# Reading mutations in a minibinder against a phage tail fibre protein

The target is the phage tail fibre protein N-terminal domain-containing protein from Phaeobacter.

Target sequence: MSEPYGFLTNKGRQLEAAALANGTALNVAEIAWGTGARAITGGETSLENETGRAPVIASGIHPDNSSVAFFRHDFAAQDGPYIISEAGLFDAAGNMLAIVTYPVPMPKPLNFALTFDIMVAFSDLENLNINVLTPGSLVPEERRIDTGSGLVGGGDLSGNLNLSLDPGALQTMNDTEHLAMIAGA

Starting binder: SILEDIIRNTLGIEVLSSVTFKVAGDPNMEVEWFEMKKDGKEYLLIFILKRKGDIVYIRAFQLDL

This is the structural model for those sequences.
């Protein structure tokens, strides 16, 4: 069980390599999202069907995978609605740095504010200097699902999890405590 | 729920199970949990919802199983 990760495009890999070799920053400006479903090849320069785009407002290191960073956009309640099956990361010059597809489209309905993170794998994130349009926003984030009532296979969300409902416990979930979870809004 | 309705009826995705439960100790916070099947593969979509005033804040996680 794993989260969908975004992968650097061919251009993104070139820019990562240049940043590492020269000791310079990889510049990150925007997240775009869309409804495309094409298979990723690495040569992409755009989303298949972009429906929106916004500045990255925060980033950080994945808590359990030091080669993965997240990049964040916050949707306000009035934004959208959107159906998100693809997303991309772009620099200020308009180069597509990374692309991700979501096997199950993620809805963003009206009247819900959504924190939207894309996860992007890098070849050497430890040594990479990432510059986001909102400077100084690299923030490690730890997510955790504690499996209390009727769930098995819990742990933090930084790695692969195999969560499942205990079939017997579904009959008794009304009698047990709810899963305790801390989530930022 | 609105999220379940969208998944089933707008997206047309087969939902194998769905669960909604409250977070202990926070009456404004709940989890909606969807086990789904698409193209012969199973997925988990989890929404964490928190009400603050008139706005519901959500975070979503998608995991392949």
């Amino acid at each position: 069980m794993s989260e969908p990760y975004g992968f650097l495009t061919n251009k993104g890999r070139q820019l990562e390599a240049a940043a590492l070799a020269n000791g310079t920053a990889l510049n990150v400006a925007e997240i775009a999202w869309g409804t495309g479903a094409r298979a990723i090849t690495g040569g992409e320069t755009s989303l298949e069907n972009e429906t929106g785009r916004a500045p990255v407002i925060a980033s950080g290191i994945h808590p359990d995978n030091s080669s993965v960073a997240f990049f964040r956009h916050d949707f306000a309640a009035q934004d959208g609605p959107y159906i998100i099956s693809e997303a991309g990361l772009f620099d200020a010059a308009g180069n597509m740095l990374a692309i991700v597809t979501y096997p199950v489209p993620m809805p963003k309905p009206l009247n819900f504010a959504l924190t939207f993170d894309i996860m992007v794998a890098f070849s050497d994130l430890e040594n990479l200097n990432i510059n986001v349009l909102t400077p100084g926003s690299l923030v490690p984030e730890e997510r955790r699902i504690d499996t209390g009532s009727g769930l098995v296979g819990g742990g933090d969300l930084s790695g692969n999890l195999n969560l499942s409902l205990d079939p017997g416990a579904l009959q008794t979930m009304n009698d047990t405590e709810h899963l305790a979870m801390i989530a930022g809004a | 729920s609105i999220l379940e309705d969208i998944i089933r009826n707008t997206l047309g995705i087969e939902v194998l199970s769905s669960v909604t439960f409250k977070v202990a100790g926070d009456p404004n916070m709940e989890v909606e949990w969807f086990e789904m099947k698409k193209d012969g593969k199973e997925y988990l979509l989890i929404f964490i919802l928190k009400r603050k005033g008139d706005i519901v804040y959500i975070r979503a996680f998608q995991l392949d199983l």

All structures here are computed, and every effect on binding is judged from those models rather than measured.

## p.Ala60Arg

In the starting binder, our first template, Ala60 on strand 4 grazes the target's Met106 and Leu114. What happens with arginine here?

Prediction: The variant is predicted to bind worse, and no reliable binding pose emerges. A long, charged side chain probably fits poorly between these hydrophobic neighbours.

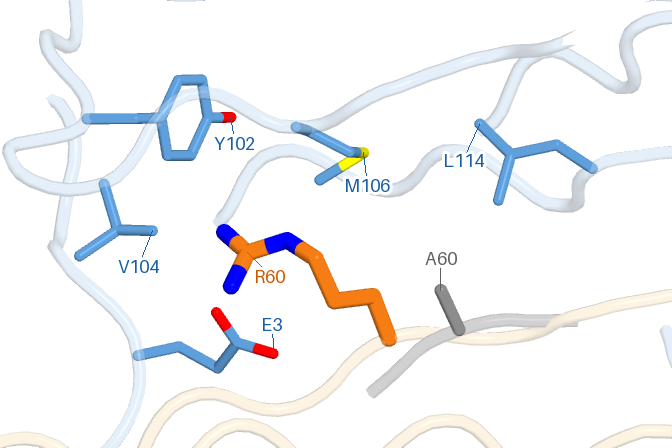
p.Ala60Arg, with the old side chain gray, the new one orange, and target residues including Met106 and Leu114 blue. Dashes in these pictures mark polar contacts in a single prediction; the text counts only contacts that most of the models share.

## p.Leu3Trp + p.Arg59Asn

The binder's Leu3, on helix 1, brushes target Pro109. Its Arg59, on strand 4, rests on target Thr115 and forms a salt bridge with Asp117, close to the like-charged Arg72. How do tryptophan and asparagine fare?

Prediction: The pair is predicted to destabilize the complex greatly, leaving the binder's placement uncertain. Asparagine cannot make the salt bridge, a plausible cost, though the bulky tryptophan may contribute.

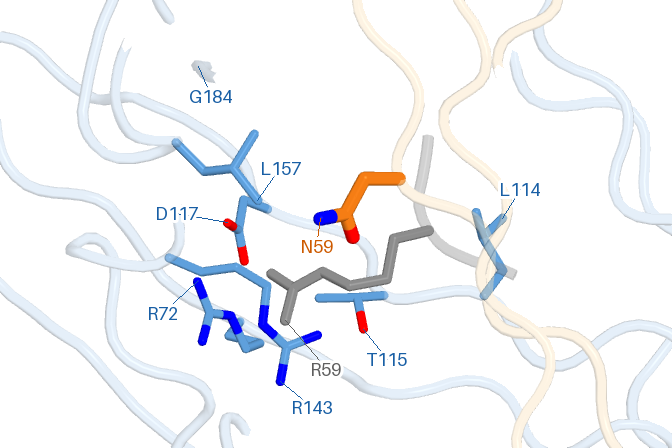
p.Arg59Asn with target Arg72, Thr115 and Asp117.

## p.Arg59Phe

Can an aromatic ring stand in for the binder's Arg59 beside target Thr115 and Asp117?

Prediction: Binding is predicted to be worse, again without a dependable pose. This single mutation suggests that pairing with Asp117 outweighs any repulsion from target Arg72.

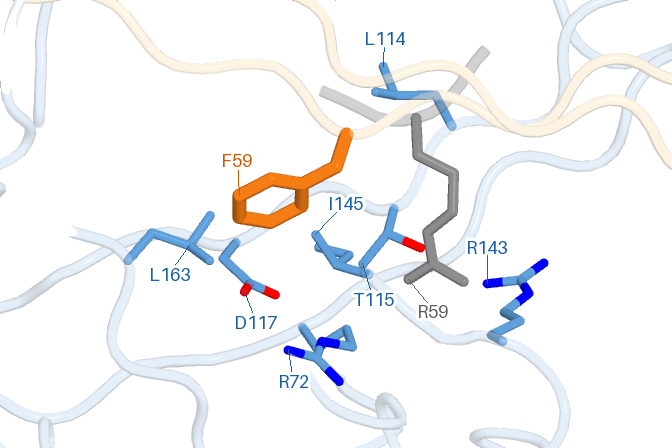
p.Arg59Phe with target Arg72, Thr115 and Asp117.

## p.Val19Gln + p.Phe61Trp

The binder's Val19, on strand 1, has no lasting target contact, while Phe61 on strand 4 just reaches target Glu3. What do an amide and a larger ring do?

Prediction: This variant is predicted to bind better and becomes the template. Gln19 still has no steady partner, and Trp61 only skims Glu3. The binder shifts, and its Asp64 loses a hydrogen bond to target Ser2. These contacts do not explain the gain, and neither mutation can be credited alone.

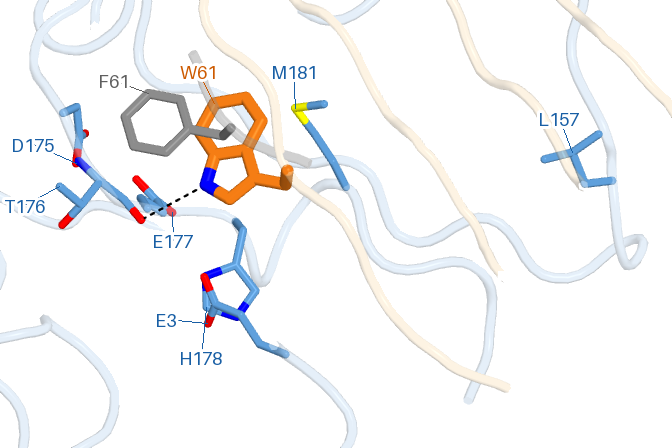
p.Phe61Trp with target residues including Glu3 and Leu157.

## p.Met36Val

Met36, on binder strand 2, lies against target Val104. What follows from shortening it to valine?

Prediction: The mutation is predicted to stabilize the complex greatly and is carried forward. Val36 hardly reaches Val104, but the binder resettles, with its Lys38 now against target Pro103, Val104 and Pro105. Contacts with target Phe112 and Ala77 disappear, as does a backbone hydrogen bond to Asn111. Valine suits strands, and its smaller size may let neighbouring residues approach this target loop.

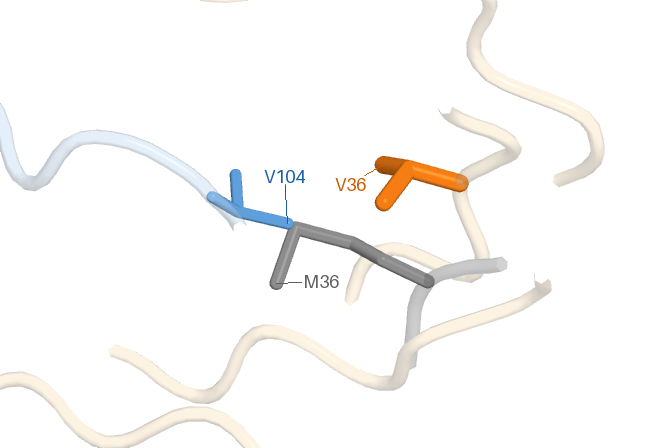
p.Met36Val with target Val104.

## p.Ile58Met

Ile58, on binder strand 4, contacts target Phe112 and Leu114 while its backbone hydrogen-bonds to Ala113 and Thr115. How does unbranched methionine compare?

Prediction: The variant is predicted to bind better, so Met58 joins the template. It keeps the same partners. In the adjusted pose, binder Leu3, Phe21 and Trp33 meet target Phe112, Gly154 and Leu161, respectively. Methionine's flexibility may allow a better fit to this hydrophobic patch.

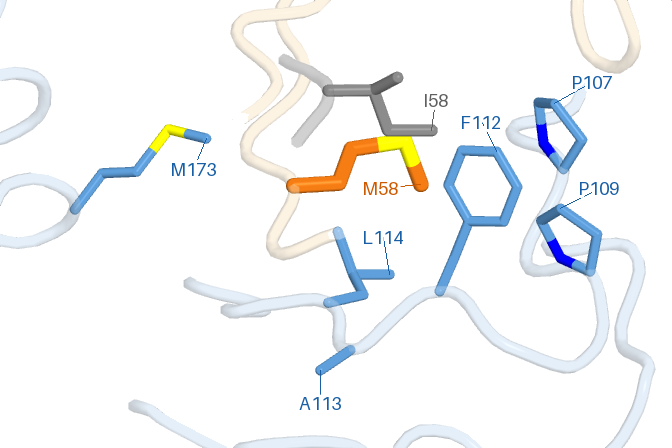
p.Ile58Met with target Phe112, Ala113 and Leu114.

## p.Met58Leu + p.Gln62Ile

The binder's Met58 sits against target Phe112 and Leu114. Further along strand 4, Gln62 touches target Pro4 and Val104 and hydrogen-bonds to the Val104 backbone. What if both become branched hydrophobic residues?

Prediction: The pair is predicted to bind far worse. Leu58 retains methionine's partners, while Ile62 touches target Pro4, Tyr102 and Val104 but lacks the hydrogen bond. That loss is a likely cause, although the mutations are not separated and other contacts vanish, including binder Leu49 with target Phe112.

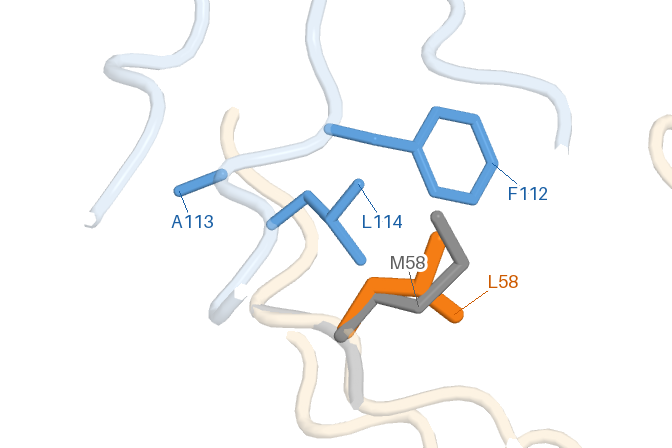
p.Met58Leu with target Phe112, Ala113 and Leu114, the old binder overlaid on the new pose.

## p.Arg59Thr + p.Gln62Asn

The binder's Arg59 pairs with target Asp117, and its Gln62 reaches target Pro4 and Val104. How do shorter polar residues perform?

Prediction: Together they are predicted to destabilize the complex. Thr59 loses the salt bridge and only brushes target Leu114 and Leu157. Asn62 keeps the hydrogen bond to Val104 but gives up the packing. Lost charge, lost reach or both may be responsible.

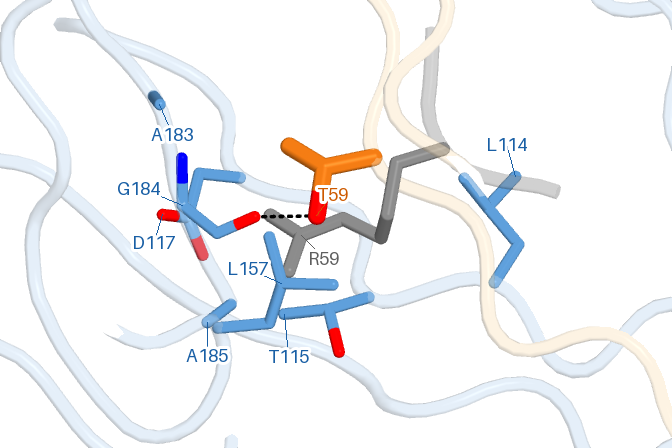
p.Arg59Thr with target Leu114, Asp117 and Leu157.

## p.Ile13Thr + p.Lys50Met

Ile13, in a binder loop, lightly touches target Val104 and Pro105, while Lys50 on strand 3 has no regular partner. What comes of making the first polar and the second hydrophobic?

Prediction: This variant is predicted to bind worse, even though binder Thr13, Met50 and Thr10 now lie against target Val104, Arg143 and Ile83, respectively. The pose moves away from contacts with target Pro103, Gly154 and Leu161, but no clear cause stands out.

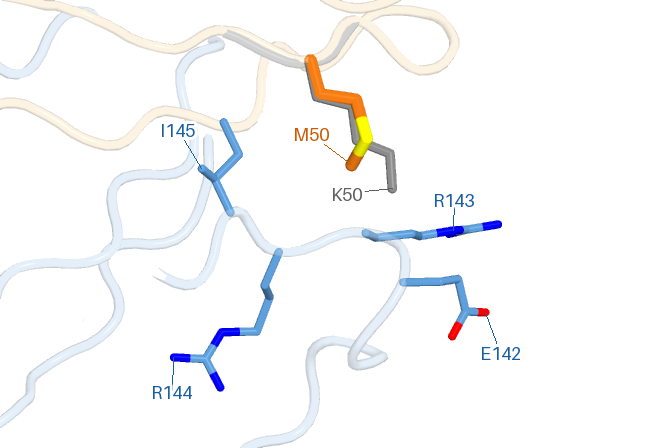
p.Lys50Met with target Glu142 through Ile145, the old binder overlaid on the new pose.

## p.Trp33Val + p.Arg59Lys

Trp33, on binder strand 2, leans on target Leu157 and Leu161, and binder Arg59 pairs with target Asp117. What do valine and lysine change?

Prediction: Predicted binding is about the same, and the template stays. Val33 has no steady contact, while Lys59 keeps the salt bridge and touches target Thr115 and Thr147. Binder Lys52 also meets target Glu142. Unless the effects cancel, positive charge at 59 seems sufficient and the ring at 33 dispensable.

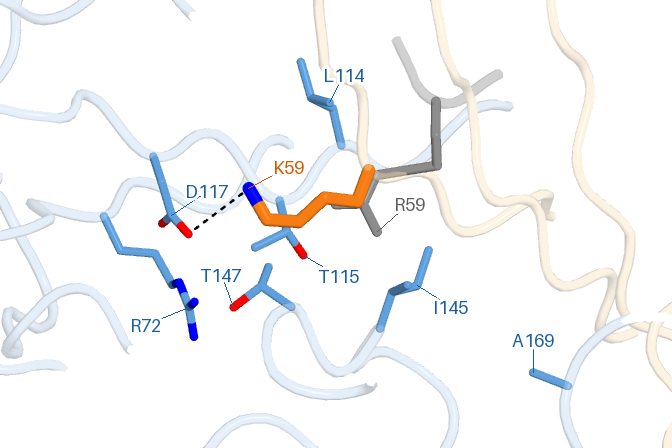
p.Arg59Lys with target Thr115, Asp117 and Thr147.

## p.Ile2Trp

Ile2, on binder helix 1, rests against target Phe112. How does a large aromatic side chain do here?

Prediction: Tryptophan is predicted to destabilize the complex. It still contacts Phe112, but the binder shifts off target Gly154 and Leu161. The extra bulk may disturb how the helix sits.

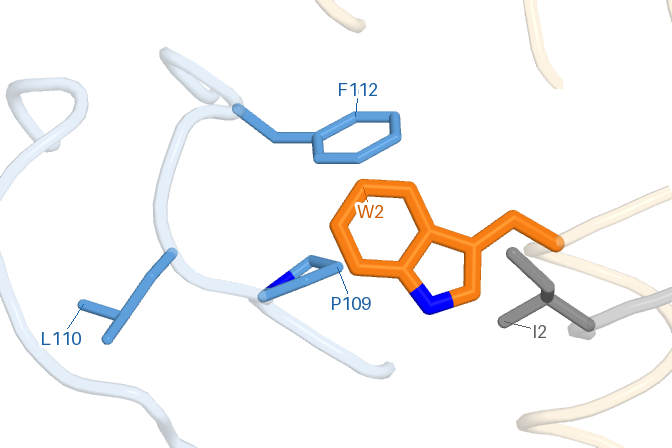
p.Ile2Trp with target Pro109, Leu110 and Phe112.

## p.Ile55Val

Ile55, on binder strand 4, touches target Ala77. Does removing one carbon matter?

Prediction: Modelled binding is essentially unchanged, and the template keeps isoleucine. Val55 still reaches Ala77, which probably explains the tolerance. Binder Phe21 trades target Gly154 for Met173, and Trp33 leaves target Leu161.

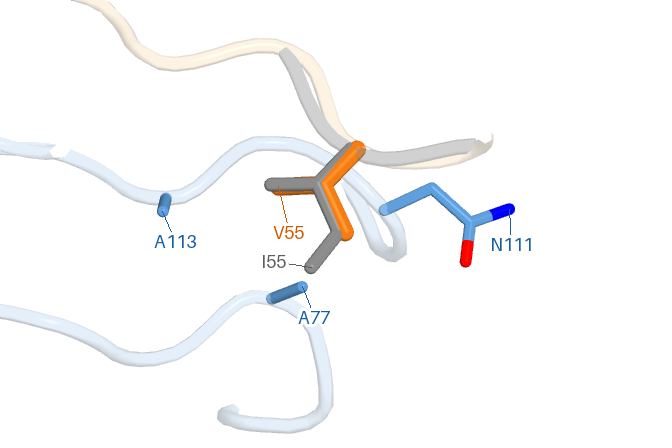
p.Ile55Val with target Ala77, Asn111 and Ala113, the old binder overlaid on the new pose.

## p.Val56Trp

Val56, on binder strand 4, contacts target Phe112 and makes backbone hydrogen bonds with Asn111 and Ala113. What does tryptophan do to this arrangement?

Prediction: The complex is predicted to be about as stable, so the template stands. Trp56 preserves all three interactions, perhaps because backbone pairing depends little on this side chain. Binder Trp33 moves from target Leu161 to Leu165.

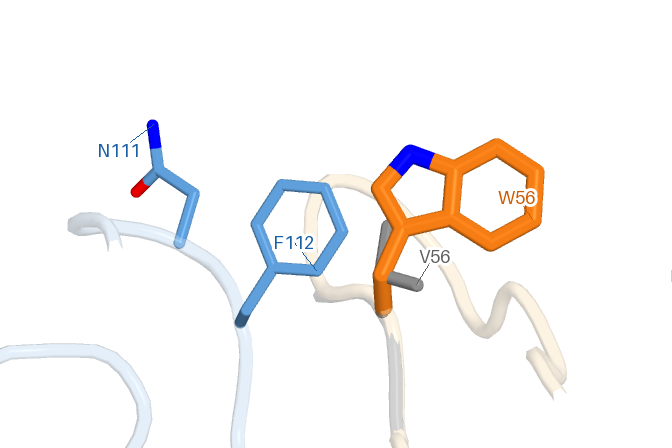
p.Val56Trp with target Asn111 and Phe112, the old binder overlaid on the new pose.

## p.Asp26Tyr

Asp26 lies in a binder loop with no consistent target contact. Does tyrosine make a difference?

Prediction: The variant is predicted to bind similarly and is not retained. Tyr26 merely grazes target Glu177, probably too little to matter. Binder Asp64 loses hydrogen bonds to the target's Ser2 backbone without evident net cost.

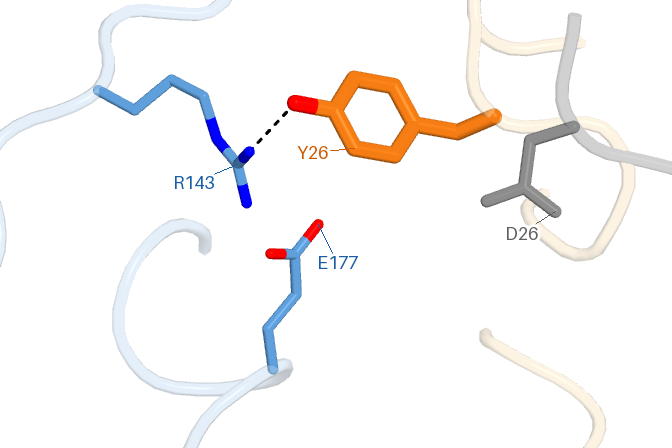
p.Asp26Tyr with target Arg143 and Glu177, the old binder overlaid on the new pose.

## p.Lys38Glu + p.Leu44Phe

Lys38, on binder strand 2, lies along target Pro103 and Val104 and hydrogen-bonds to the Pro103 backbone. Leu44, on strand 3, has no stable target contact. What results from reversing the charge and adding a ring?

Prediction: Predicted stability hardly changes, and neither mutation is kept. Glu38 only skims the loop, and Phe44 finds no steady partner. Binder Val36 now settles against target Val104, which may compensate for the lost lysine contacts.

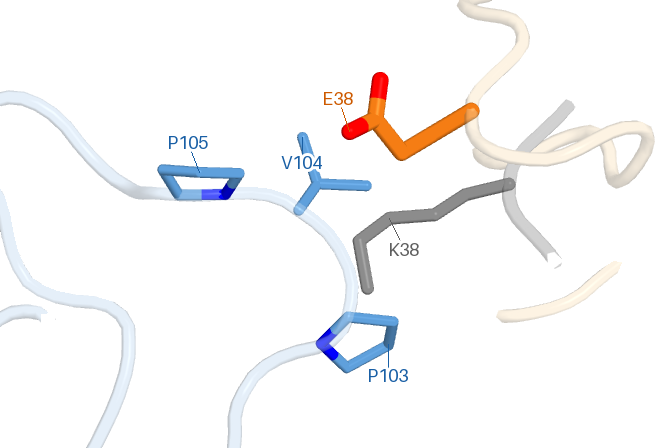
p.Lys38Glu with target Pro103, Val104 and Pro105.

## What this target wants from a binder

The best design carries p.Val19Gln + p.Met36Val + p.Ile58Met + p.Phe61Trp. It is predicted to bind far better than the start, with a confidently modelled interface.

Final binder: SILEDIIRNTLGIEVLSSQTFKVAGDPNMEVEWFEVKKDGKEYLLIFILKRKGDIVYMRAWQLDL

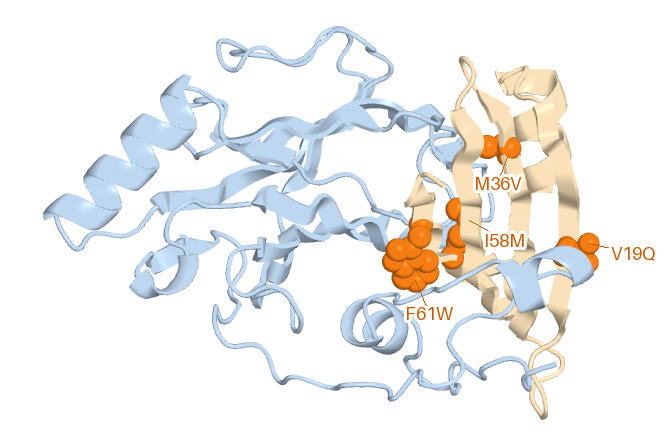
The final complex, with the target pale blue, the binder pale orange and side chains that differ from the start as orange spheres.

The predictions favor a binder whose strand 4 pairs with the target's Asn111 to Thr115 backbone through positions 56 and 58. Along that strand they favor flexible, hydrophobic methionine at 58, a positive charge at 59 for target Asp117, and small alanine at 60. Glutamine at 62 offers both packing and a hydrogen bond to target Val104, though its value is inferred only from paired mutations. Gln19 and Trp61 are likewise supported only together.

Around this strand, the binder's hydrophobic Ile2, Leu3, Ile6 and Leu11 cover target Phe112, Ile83 and nearby prolines, and compact valine is strongly preferred to methionine at 36, beside target Val104. Contacts with target Gly154 and Leu161 can be lost at little predicted cost.

The models argue against arginine at binder position 60, tryptophan at 2 and removing the charge at 59, and, less certainly, against shortening Gln62 or taking away its hydrogen bond.